# Designing an antibody against a Leptospira DUF4926 domain-containing protein

The target, a DUF4926 domain-containing protein from Leptospira: MKFKELDNVILTKEVSFVDDGDEGILAVGTRGVIVHLYPNPNTVVVEFFDKDNETICVEDISVRFLELDESR

The starting antibody Fv, numbered sequentially along each chain: VH: EVQLVESGGGLVQPGGSLRLSCAASGFTSSHNYMNWVRQAPGKGLEWVGEIAKFGKKITTHYAESVKGRFTISRDDSKNSLYLQMNSLKTEDTAVYYCARLDIERVNGQYHYPPEMPWGQGTTVTVSS VL: DIVMTQTPLSLSVTPGQPASISCKSSQSLLELGAENLFNWVLQKPGQSPQRLIYEISKRSSGVPDRFSGSGSGTDFTLKISRVEAEDVGVYYCMQGFYPKTFGQGTKLEIK

In silico complex, binder last:
């Protein structure tokens, strides 16, 4: 598998999300951390952060929409 | 220091239900997985399931042997973890532990904690 | 499911002598990106389990340095350089991928 739990990642495609009480759009370039892996390697759980390092959301994301954030 | 105390075990007939609780204290402000692990008499450890909270998102996963019969939930206002067990079978007889087995968030970063507290366990006996 | 297979399942050790326990996973934890989810757990007689080693080789708080873990891929090892009476119990390896699974346990006794 290309990604591991706790990897820093960057979103490479715009993704919409709906969370109880929250909804919005994650822009290309949004930073995240992989917080959970599934047996199906195509999807991981990512916590995304805004510019102030506050959590935007936690979503199941296709790995094809992610790249490693080597700067971290 | 995190401490975990299970309660709610007892004797129940096959097909019955039981709800276990795990009271946690000493939590910092991190996101945590919480796990249920069981041990049948004279046997090894078997993972039952997990609940995780990341922000507002809550996820649960279960061992195949309990899926559809057991439900894990949490109440953060009470620092408590629950295991609702339905349609109990004799093979569910075990000591049930709550445990931290996973990552935690400290100062905005996740890591595997060097401590892994387990509760003292609560005994469930499923017998006619 | 990833099957964790321990050897030996039982061992009896003279105090002061070394001990070694092997754990093999049915799938490569390296290829799954899950090596950092490999743990050793000890259950002393009459007690609840406690984590001994995490991330393959890191000792949990309060674990003496006579315990060491190593391994990669499918093959993992716990070593005790000098066994003491307090080390008796059942040692389990565990992998934290989904679903989490334990080895069968290795019972360590003092002769």
């Amino acid at each position: 598998m290309k990604f591991k739990e706790l990897d820093n990642v960057i979103l490479t495609k715009e993704v919409s999300f709906v969370d109880d009480g929250d909804e919005g759009i994650l822009a290309v370039g949004t930073r995240g951390v992989i917080v959970h892996l599934y047996p199906n390697p195509n999807t991981v759980v990512v916590e995304f952060f805004d510019k102030d390092n506050e959590t935007i959301c936690v979503e199941d994301i296709s790995v094809r929409f992610l790249e490693l954030d080597e700067s971290r | 220091e995190v401490q975990l105390v299970e309660s709610g075990g007892g004797l129940v007939q096959p097909g019955g239900s039981l709800r276990l609780s795990c009271a946690a204290s000493g939590f910092t402000s991190s996101h945590n997985y919480m796990n249920w692990v069981r041990q049948a008499p004279g046997k090894g450890l078997e993972w039952v399931g997990e609940i995780a909270k990341f922000g507002k998102k809550i996820t649960t996963h279960y061992a195949e042997s309990v899926k559809g019969r057991f439900t894990i939930s949490r109440d953060d206002s009470k620092n408590s973890l629950y295991l609702q067990m339905n349609s109990l079978k004799t093979e569910d007889t075990a000591v049930y532990y709550c445990a931290r087995l996973d990552i935690e968030r400290v100062n905005g970063q996740y890591h595997y904690p060097p401590e892994m507290p387990w509760g003292q366990g609560t005994t469930v006996t499923v017998s006619s | 499911d990833i099957v964790m297979t321990q050897t030996p399942l039982s061992l009896s050790v003279t105090p002061g002598q070394p001990a070694s326990i092997s754990c093999k996973s049915s799938q490569s934890l390296l290829e799954l990106g899950a090596e950092n989810l490999f743990n050793w757990v000890l259950q002393k007689p009459g007690q609840s389990p406690q984590r001994l080693i995490y991330e393959i080789s890191k000792r949990s708080s309060g674990v003496p340095d006579r315990f060491s873990g190593s391994g990669s891929g499918t093959d993992f090892t716990l070593k005790i350089s000098r066994v003491e009476a307090e080390d008796v119990g059942v040692y389990y390896c565990m992998q934290g991928f989904y679903p989490k699974t334990f080895g069968q346990g290795t019972k360590l006794e003092i002769k």

All structures and outcomes here are computed predictions, and none has been checked by experiment.

## The heavy-chain loops and light-chain CDR-L1

Could heavy-chain Tyr110 to Phe and His111 to Tyr, with light-chain Glu31 to Gly, weaken the interaction with the target?

Result: Yes, it is predicted to weaken. In the starting design, heavy-chain Tyr110 in CDR-H3 rests against target Leu6, Val33, Val35 and Glu47, and hydrogen-bonds to that glutamate. Light-chain Glu31 pairs its backbone with that of target Met1, while heavy-chain His111 has no consistent partner. The variant cannot be placed reliably on the target, so no single mutation can be blamed.

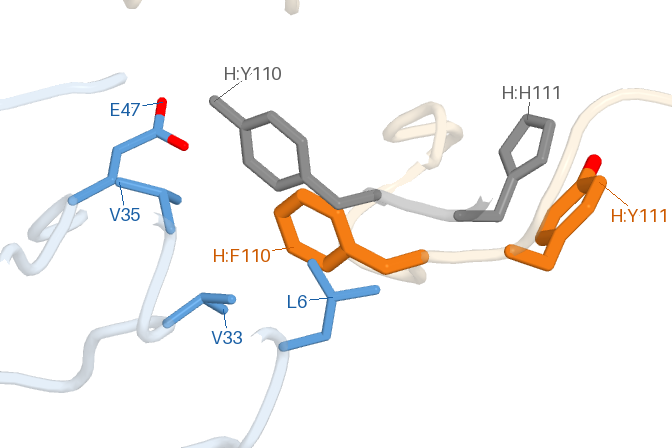
Heavy-chain Tyr110 to Phe and His111 to Tyr, with old side chains gray, new ones orange, and target Leu6, Val33, Val35 and Glu47 blue. These views use one predicted model apiece and draw its polar contacts as dashes; some don't hold up in repeat predictions, and the text doesn't count them.

If the binder carried heavy-chain Tyr33 to Phe, Lys57 to Arg and Tyr112 to Phe, would binding get stronger?

Result: No, predicted binding stays about the same. Lacking a hydroxyl, heavy-chain Phe33 in CDR-H1 loses the hydrogen bond to the backbone of target Val35, and heavy-chain Arg105 loses its bond to target Thr55. In exchange, heavy-chain Arg57 stays against target Val58 and bonds to its backbone, while heavy-chain Phe112 meets target Leu6. Gains and losses may cancel, and the starting design remains the running best.

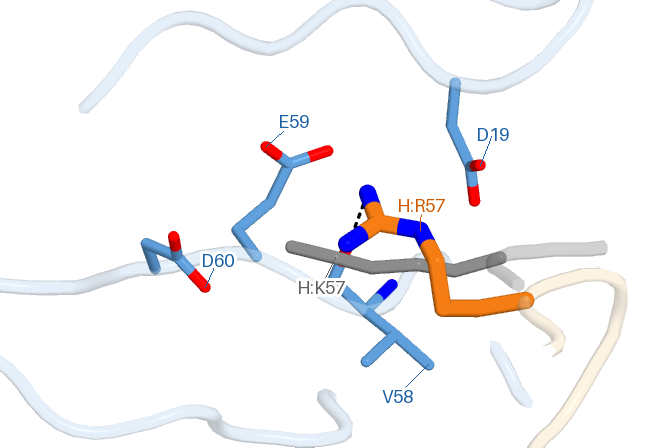
Heavy-chain Lys57 to Arg, with target Asp19, Val58, Glu59 and Asp60.

Does heavy-chain Tyr110 to Ile, with light-chain Leu32 to Trp and Gly33 to Glu, help or hurt?

Result: It is predicted to hurt. Isoleucine removes the ring and hydroxyl that met target Glu47, and the light-chain mutations add bulk where CDR-L1 only grazed target Met1, Lys4 and Leu37. No dependable complex emerges to show which change matters.

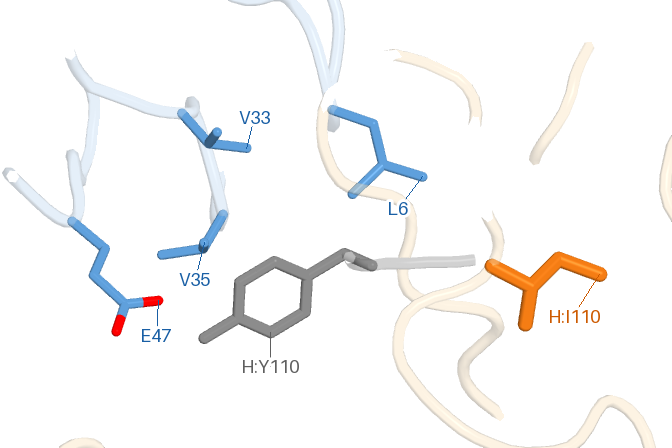
Heavy-chain Tyr110 to Ile, overlaid on the earlier design's pose, with target Leu6, Val33, Val35 and Glu47.

Is heavy-chain Gly55 to Leu, in CDR-H2, worth making?

Result: Probably, yes; a gain in binding is predicted. Glycine makes no lasting contact, whereas leucine lies against target Thr55, Cys57 and Val58, plausibly burying surface that was left uncovered. Other contacts shift too: heavy-chain Lys57 reaches target Val45, and heavy-chain Tyr33 and His61 hydrogen-bond to target Glu5 and His36 respectively, though heavy-chain Lys56 loses its salt bridge to target Asp22. This variant becomes the running best.

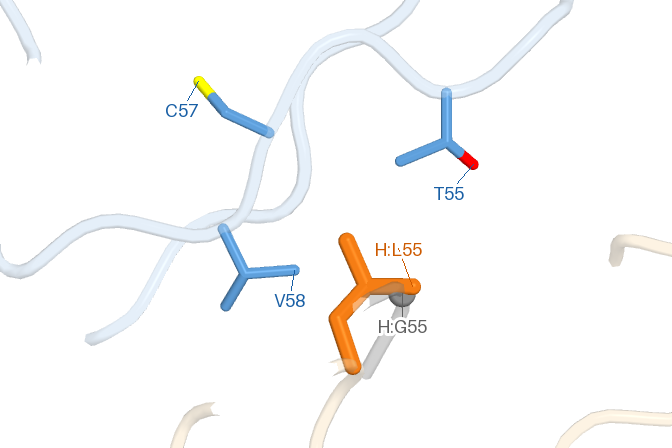
Heavy-chain Gly55 to Leu, with target Thr55, Cys57 and Val58.

In what direction, if any, would heavy-chain Phe54 to Leu, Lys57 to Arg and His111 to Tyr move binding?

Result: Downward, by prediction. Heavy-chain Leu54 keeps the phenylalanine's contact with target Val35 but misses Val58. Heavy-chain Arg57 preserves the salt bridge to target Asp60 but leaves Val45 and Val58, and heavy-chain residue 111 only brushes target Leu6 either way. Thinner hydrophobic cover over the valines is a likely cause, though the mutations are not separated here.

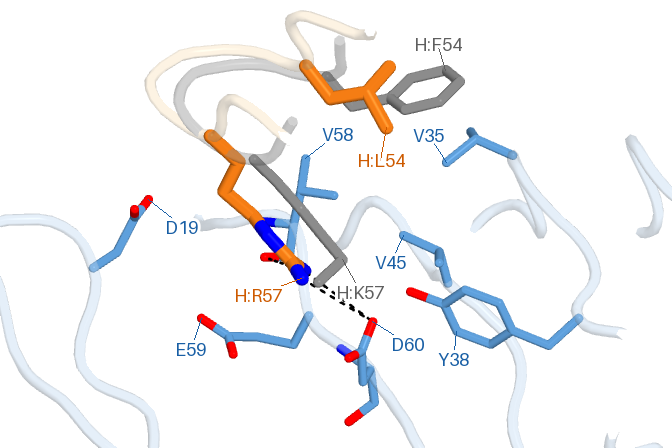
Heavy-chain Lys57 to Arg and Phe54 to Leu, with target residues including Val35, Val45, Val58 and Asp60.

Could heavy-chain Tyr110 to Phe, on its own, weaken the interaction?

Result: Yes, a large loss is predicted. The mutation removes only the hydroxyl that bonds to target Glu47, leaving a ring that could still meet target Leu6 and Val35, yet the binder no longer settles into a reliable position. With the rest of CDR-H3 as it stands, that bond may help hold the loop in place.

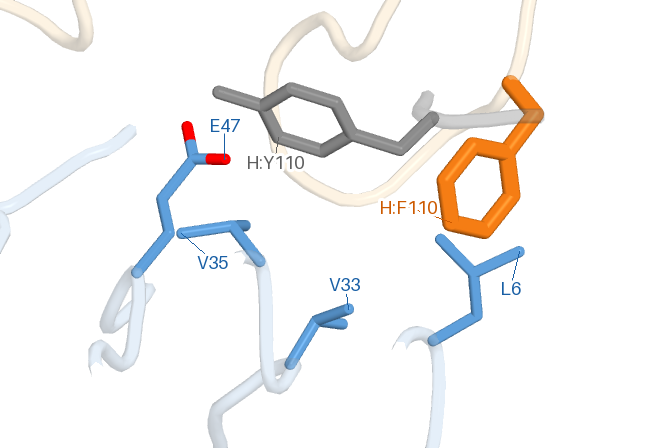
Heavy-chain Tyr110 to Phe, with target Leu6, Val33, Val35 and Glu47.

## The target's loops and central strands

If the binder carried light-chain Phe97 to Tyr, in CDR-L3, would binding get stronger?

Result: No, it is expected to stay about the same. Phenylalanine sits against target Leu37 and Pro39. Tyrosine keeps the leucine contact and hydrogen-bonds to the backbone of target Tyr38, but gives up the proline. The trade appears even, and the mutation is not carried forward from this variant.

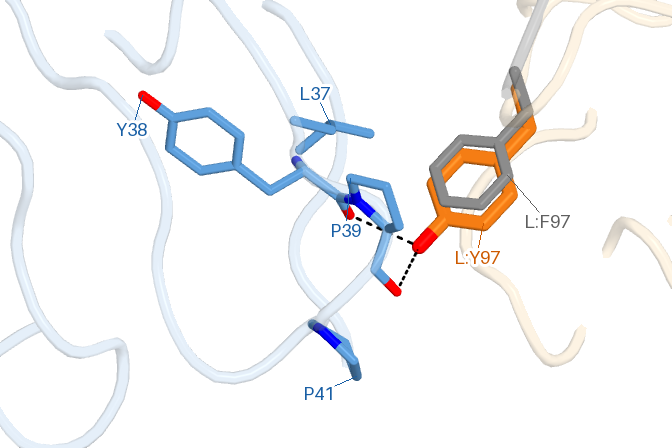
Light-chain Phe97 to Tyr, with target Leu37, Tyr38, Pro39 and Pro41.

Does heavy-chain Tyr110 to Phe, with light-chain Glu35 to Asp and Phe97 to Tyr, help or hurt?

Result: It hurts predicted binding badly. Light-chain Glu35 has no regular target contact to lose, and the variant yields no trustworthy bound structure. The outcome resembles that of heavy-chain Tyr110 to Phe alone, suggesting that these light-chain mutations do not make up for the missing bond to target Glu47.

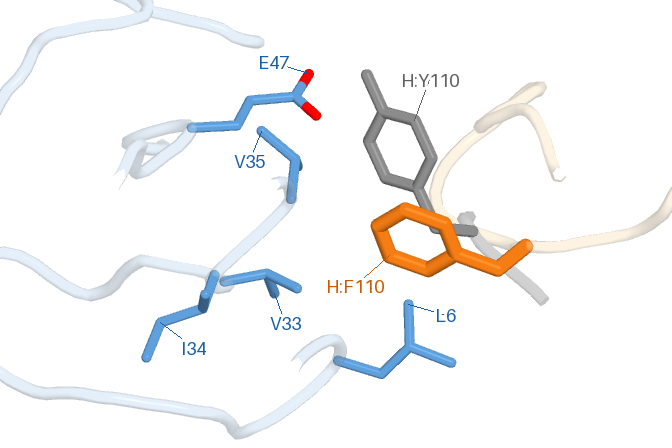
Heavy-chain Tyr110 to Phe, with target Leu6, Val33, Ile34, Val35 and Glu47.

Is heavy-chain Lys57 to Arg worth making by itself?

Result: Probably not; binding is predicted to fall. Lysine lays its hydrocarbon stem on target Val45 and Val58 while its charged tip pairs with Asp60. Arginine retains only the salt bridge, so the lost packing probably matters. That fits the earlier neutral variant, in which arginine still touched target Val58.

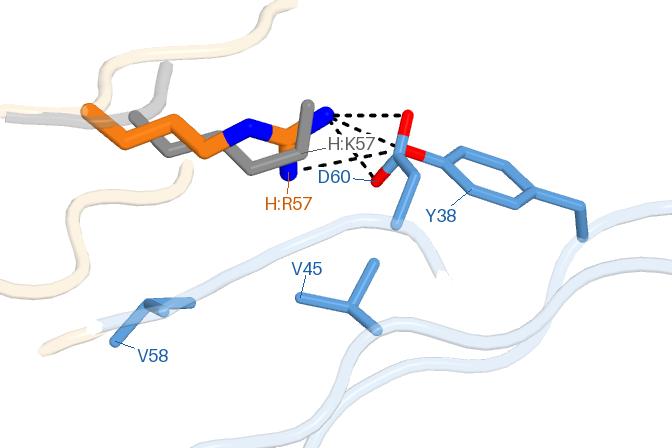
Heavy-chain Lys57 to Arg, with target Tyr38, Val45, Val58 and Asp60.

In what direction, if any, would heavy-chain Tyr110 to Leu move binding?

Result: Sharply downward, in the prediction. Leucine is hydrophobic, like target Leu6 and Val35, but offers neither tyrosine's flat ring nor its bond to target Glu47. The variant's placement is uncertain, so it is only an inference that hydrophobicity alone falls short here.

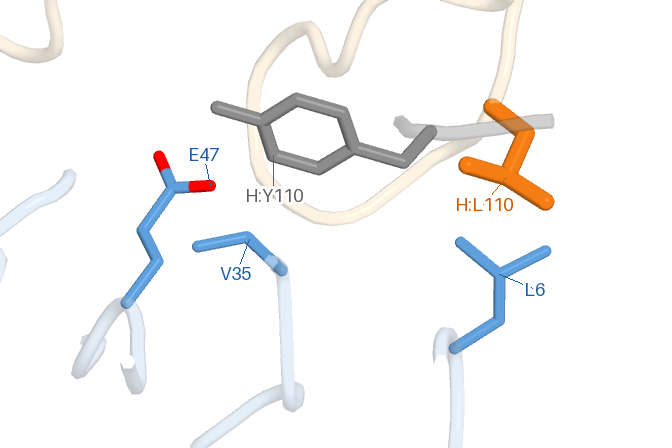
Heavy-chain Tyr110 to Leu, with target Leu6, Val35 and Glu47.

Could light-chain Gly33 to Leu, in CDR-L1, weaken the interaction?

Result: Unlikely; predicted binding stays similar. Glycine skims target Phe3, Lys4 and Leu37, whereas leucine settles against target Met1 and Phe3. The added contact brings no clear gain, perhaps because a chain's end is often too mobile to offer a firm hold. The running best keeps glycine.

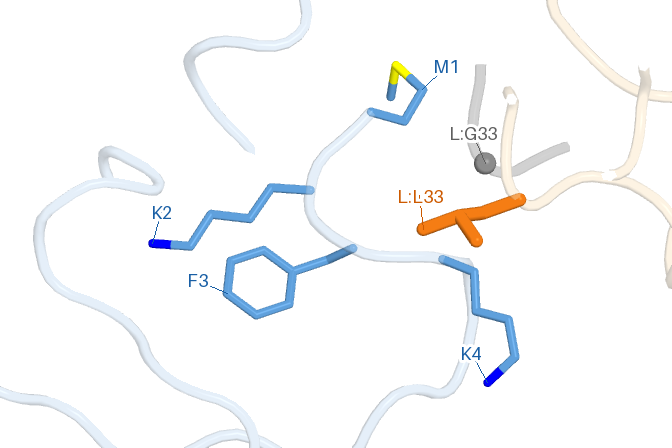
Light-chain Gly33 to Leu, with target Met1, Lys2, Phe3 and Lys4.

## CDR-H3 and CDR-L3

If the binder carried heavy-chain Tyr110 to Phe and Pro113 to Asn, with light-chain Phe97 to Tyr, would binding get stronger?

Result: Yes, it is predicted to get much stronger, and this variant becomes the running best. Heavy-chain Phe110 leaves target Val35 and Glu47 for a hydrophobic patch of Leu6, Val33 and Phe49, while heavy-chain His31 takes over hydrogen bonding to target Glu47. Light-chain Tyr97 lies along target Leu37, Tyr38 and Pro39 and bonds to the backbone of Tyr38 and Pro39.

Heavy-chain residue 113 has no stable target contact before or after. Replacing its rigid proline may let CDR-H3 rearrange around a phenylalanine that fared poorly earlier. That mutation is never tested alone, however, so the credit belongs to the combination.

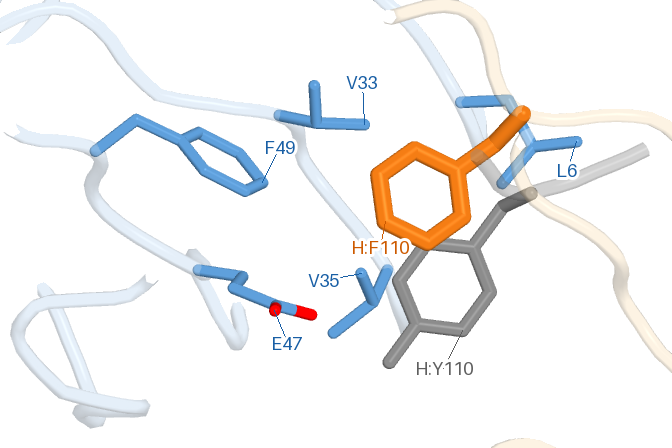
Heavy-chain Tyr110 to Phe, with target Leu6, Val33, Val35, Glu47 and Phe49.

Does heavy-chain Arg105 to Trp help or hurt?

Result: It is expected to hurt greatly. Arginine leans on target Phe49 and hydrogen-bonds to the backbone of target Asn53. With tryptophan, no convincing complex forms in the model. A bulky, rigid ring presumably cannot reproduce arginine's long reach and polar tip.

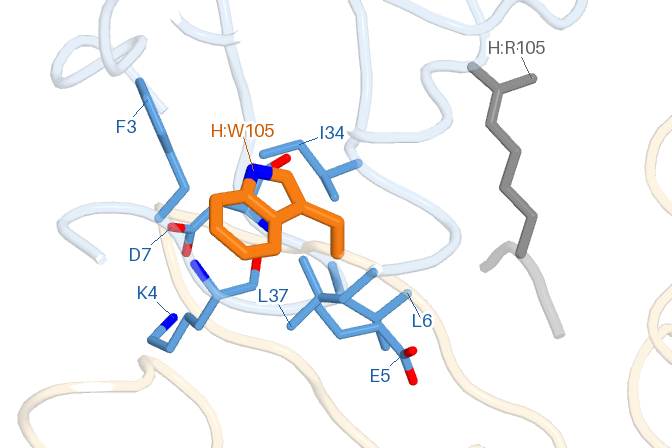
Heavy-chain Arg105 to Trp, overlaid on the earlier design's pose, with target Phe3 through Asp7, Ile34 and Leu37.

Is heavy-chain His111 to Val worth making?

Result: Probably not; binding is predicted to fall steeply. Both side chains scarcely reach target Leu6, so their own contacts do not explain it. Elsewhere, heavy-chain Arg105 loses its bond to target Asn53 and heavy-chain Leu55 leaves target Thr55, while other contacts form. Valine, branched close to the backbone, may alter the shape of CDR-H3.

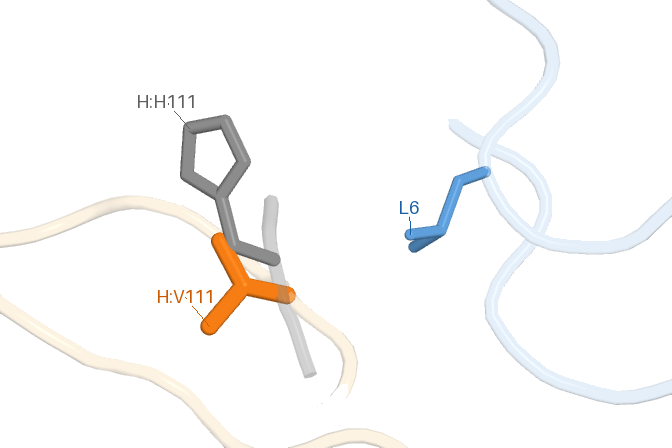
Heavy-chain His111 to Val, with target Leu6.

## The light-chain loops and CDR-H2

In what direction, if any, would heavy-chain Lys57 to Val, with light-chain Leu37 to Phe and Tyr97 to Leu, move binding?

Result: Far downward, as modelled. Valine cannot form the salt bridge to target Asp60, leucine lacks the hydroxyl for bonding to the backbone of target Tyr38 and Pro39, and phenylalanine adds bulk beside target Glu5. Any of these could contribute, and the binder's position is too uncertain to say more.

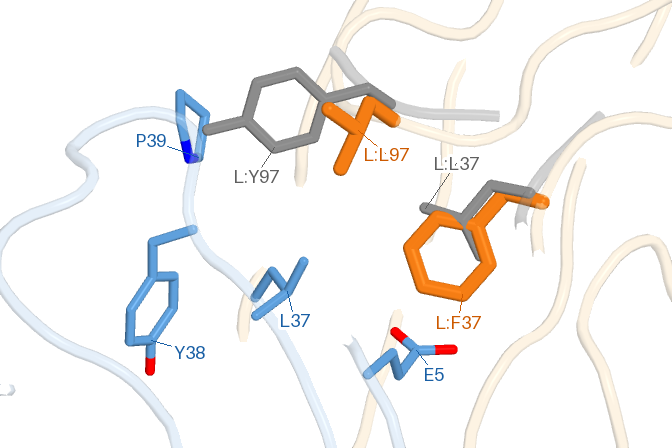
Light-chain Tyr97 to Leu and Leu37 to Phe, overlaid on the earlier design's pose, with target Glu5, Leu37, Tyr38 and Pro39.

Could light-chain Tyr98 to Leu, in CDR-L3, weaken the interaction?

Result: Yes, weaker binding is predicted. Tyrosine spans target His36 and Pro39, but leucine reaches only the proline. Heavy-chain Thr59 and His61 also lose their hydrogen bonds to target His36, suggesting that the ring helps organize the spot where both antibody chains meet this histidine.

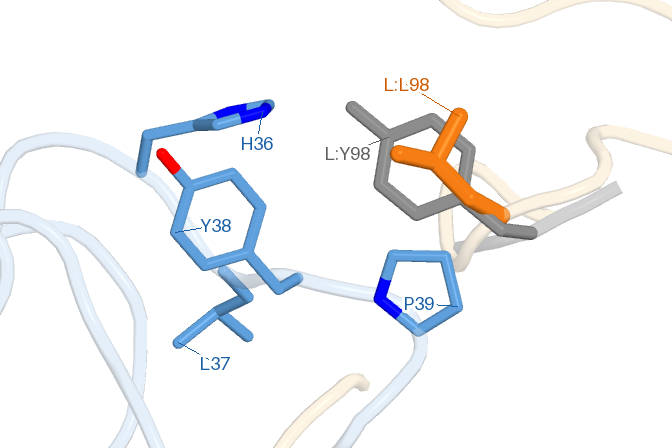
Light-chain Tyr98 to Leu, with target His36, Leu37, Tyr38 and Pro39.

If the binder carried light-chain Asn36 to Tyr, in CDR-L1, would binding get stronger?

Result: No, it is predicted to weaken greatly instead. Tyrosine keeps asparagine's contact with target Lys4 and its bond to the backbone of Glu5, and even adds packing on that glutamate, so local contacts do not explain the drop. The larger ring may displace other parts of the binder, since heavy-chain Thr59, His61 and Tyr112 lose interactions with target His36, Tyr38 and Glu5 respectively.

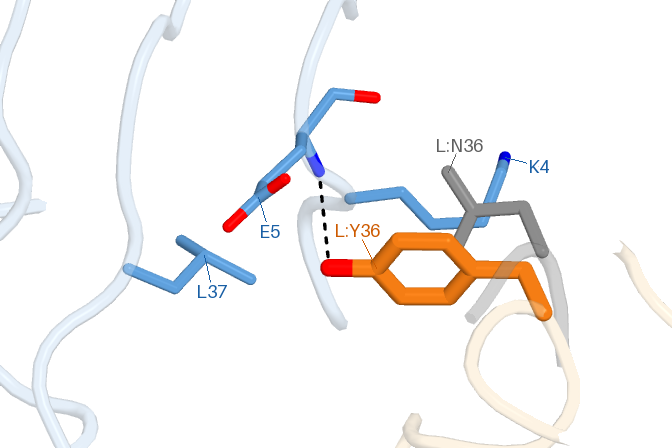
Light-chain Asn36 to Tyr, with target Lys4, Glu5 and Leu37.

Does heavy-chain Lys57 to Glu, with light-chain Leu32 to Trp and Leu37 to Lys, help or hurt?

Result: It hurts predicted binding severely. Glutamate puts a negative charge where lysine paired with target Asp60, which probably causes repulsion. The light-chain mutations also add bulk near target Met1 and replace a leucine resting on target Glu5. No reliable bound arrangement is found, and the effects cannot be separated.

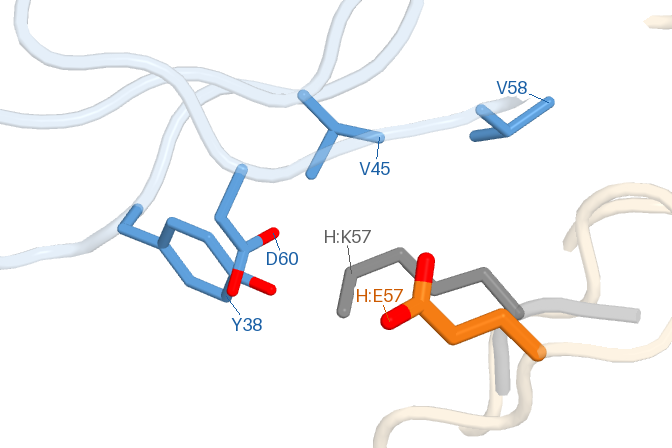
Heavy-chain Lys57 to Glu, with target Tyr38, Val45, Val58 and Asp60.

## The whole interface

The overall best design carries heavy-chain Gly55 to Leu, Tyr110 to Phe and Pro113 to Asn, with light-chain Phe97 to Tyr. Its interface is modelled with confidence, and it is predicted to bind far better than the starting design.

Its sequence: VH: EVQLVESGGGLVQPGGSLRLSCAASGFTSSHNYMNWVRQAPGKGLEWVGEIAKFLKKITTHYAESVKGRFTISRDDSKNSLYLQMNSLKTEDTAVYYCARLDIERVNGQFHYNPEMPWGQGTTVTVSS VL: DIVMTQTPLSLSVTPGQPASISCKSSQSLLELGAENLFNWVLQKPGQSPQRLIYEISKRSSGVPDRFSGSGSGTDFTLKISRVEAEDVGVYYCMQGYYPKTFGQGTKLEIK

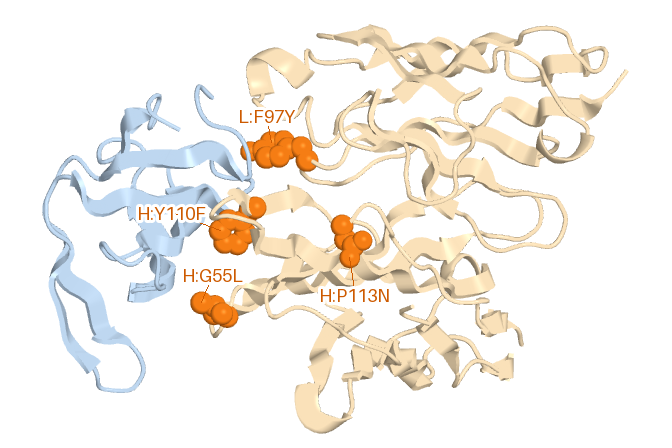
The final complex, with the target pale blue, the binder pale orange and side chains that differ from the start as orange spheres.

The predictions favor hydrophobic cover over the target's strands, with polar partners for nearby acids. In the heavy chain, that means an aromatic Phe54 on target Val35 and His36, Leu55 on target Thr55 and Val58, and Lys57 stretching across target Val45 and Val58 to Asp60. Heavy-chain Arg105 suits target Phe49 and Asn53. Heavy-chain position 110 favors an aromatic ring: tyrosine in the original loop, or phenylalanine when accompanied by heavy-chain Asn113 and light-chain Tyr97. Both arrangements give target Glu47 a hydrogen-bond partner.

In the light chain, the predictions favor aromatic residues at 97 and 98 along target His36 through Pro39, and a compact Asn36 beside target Lys4 and Glu5. They disfavor aliphatic residues at heavy-chain 110 or light-chain 98, large rings at heavy-chain 105 or light-chain 36, and replacements for heavy-chain Lys57 that sacrifice its packing or charge. They also disfavor valine at heavy-chain 111, even though that position hardly meets the target.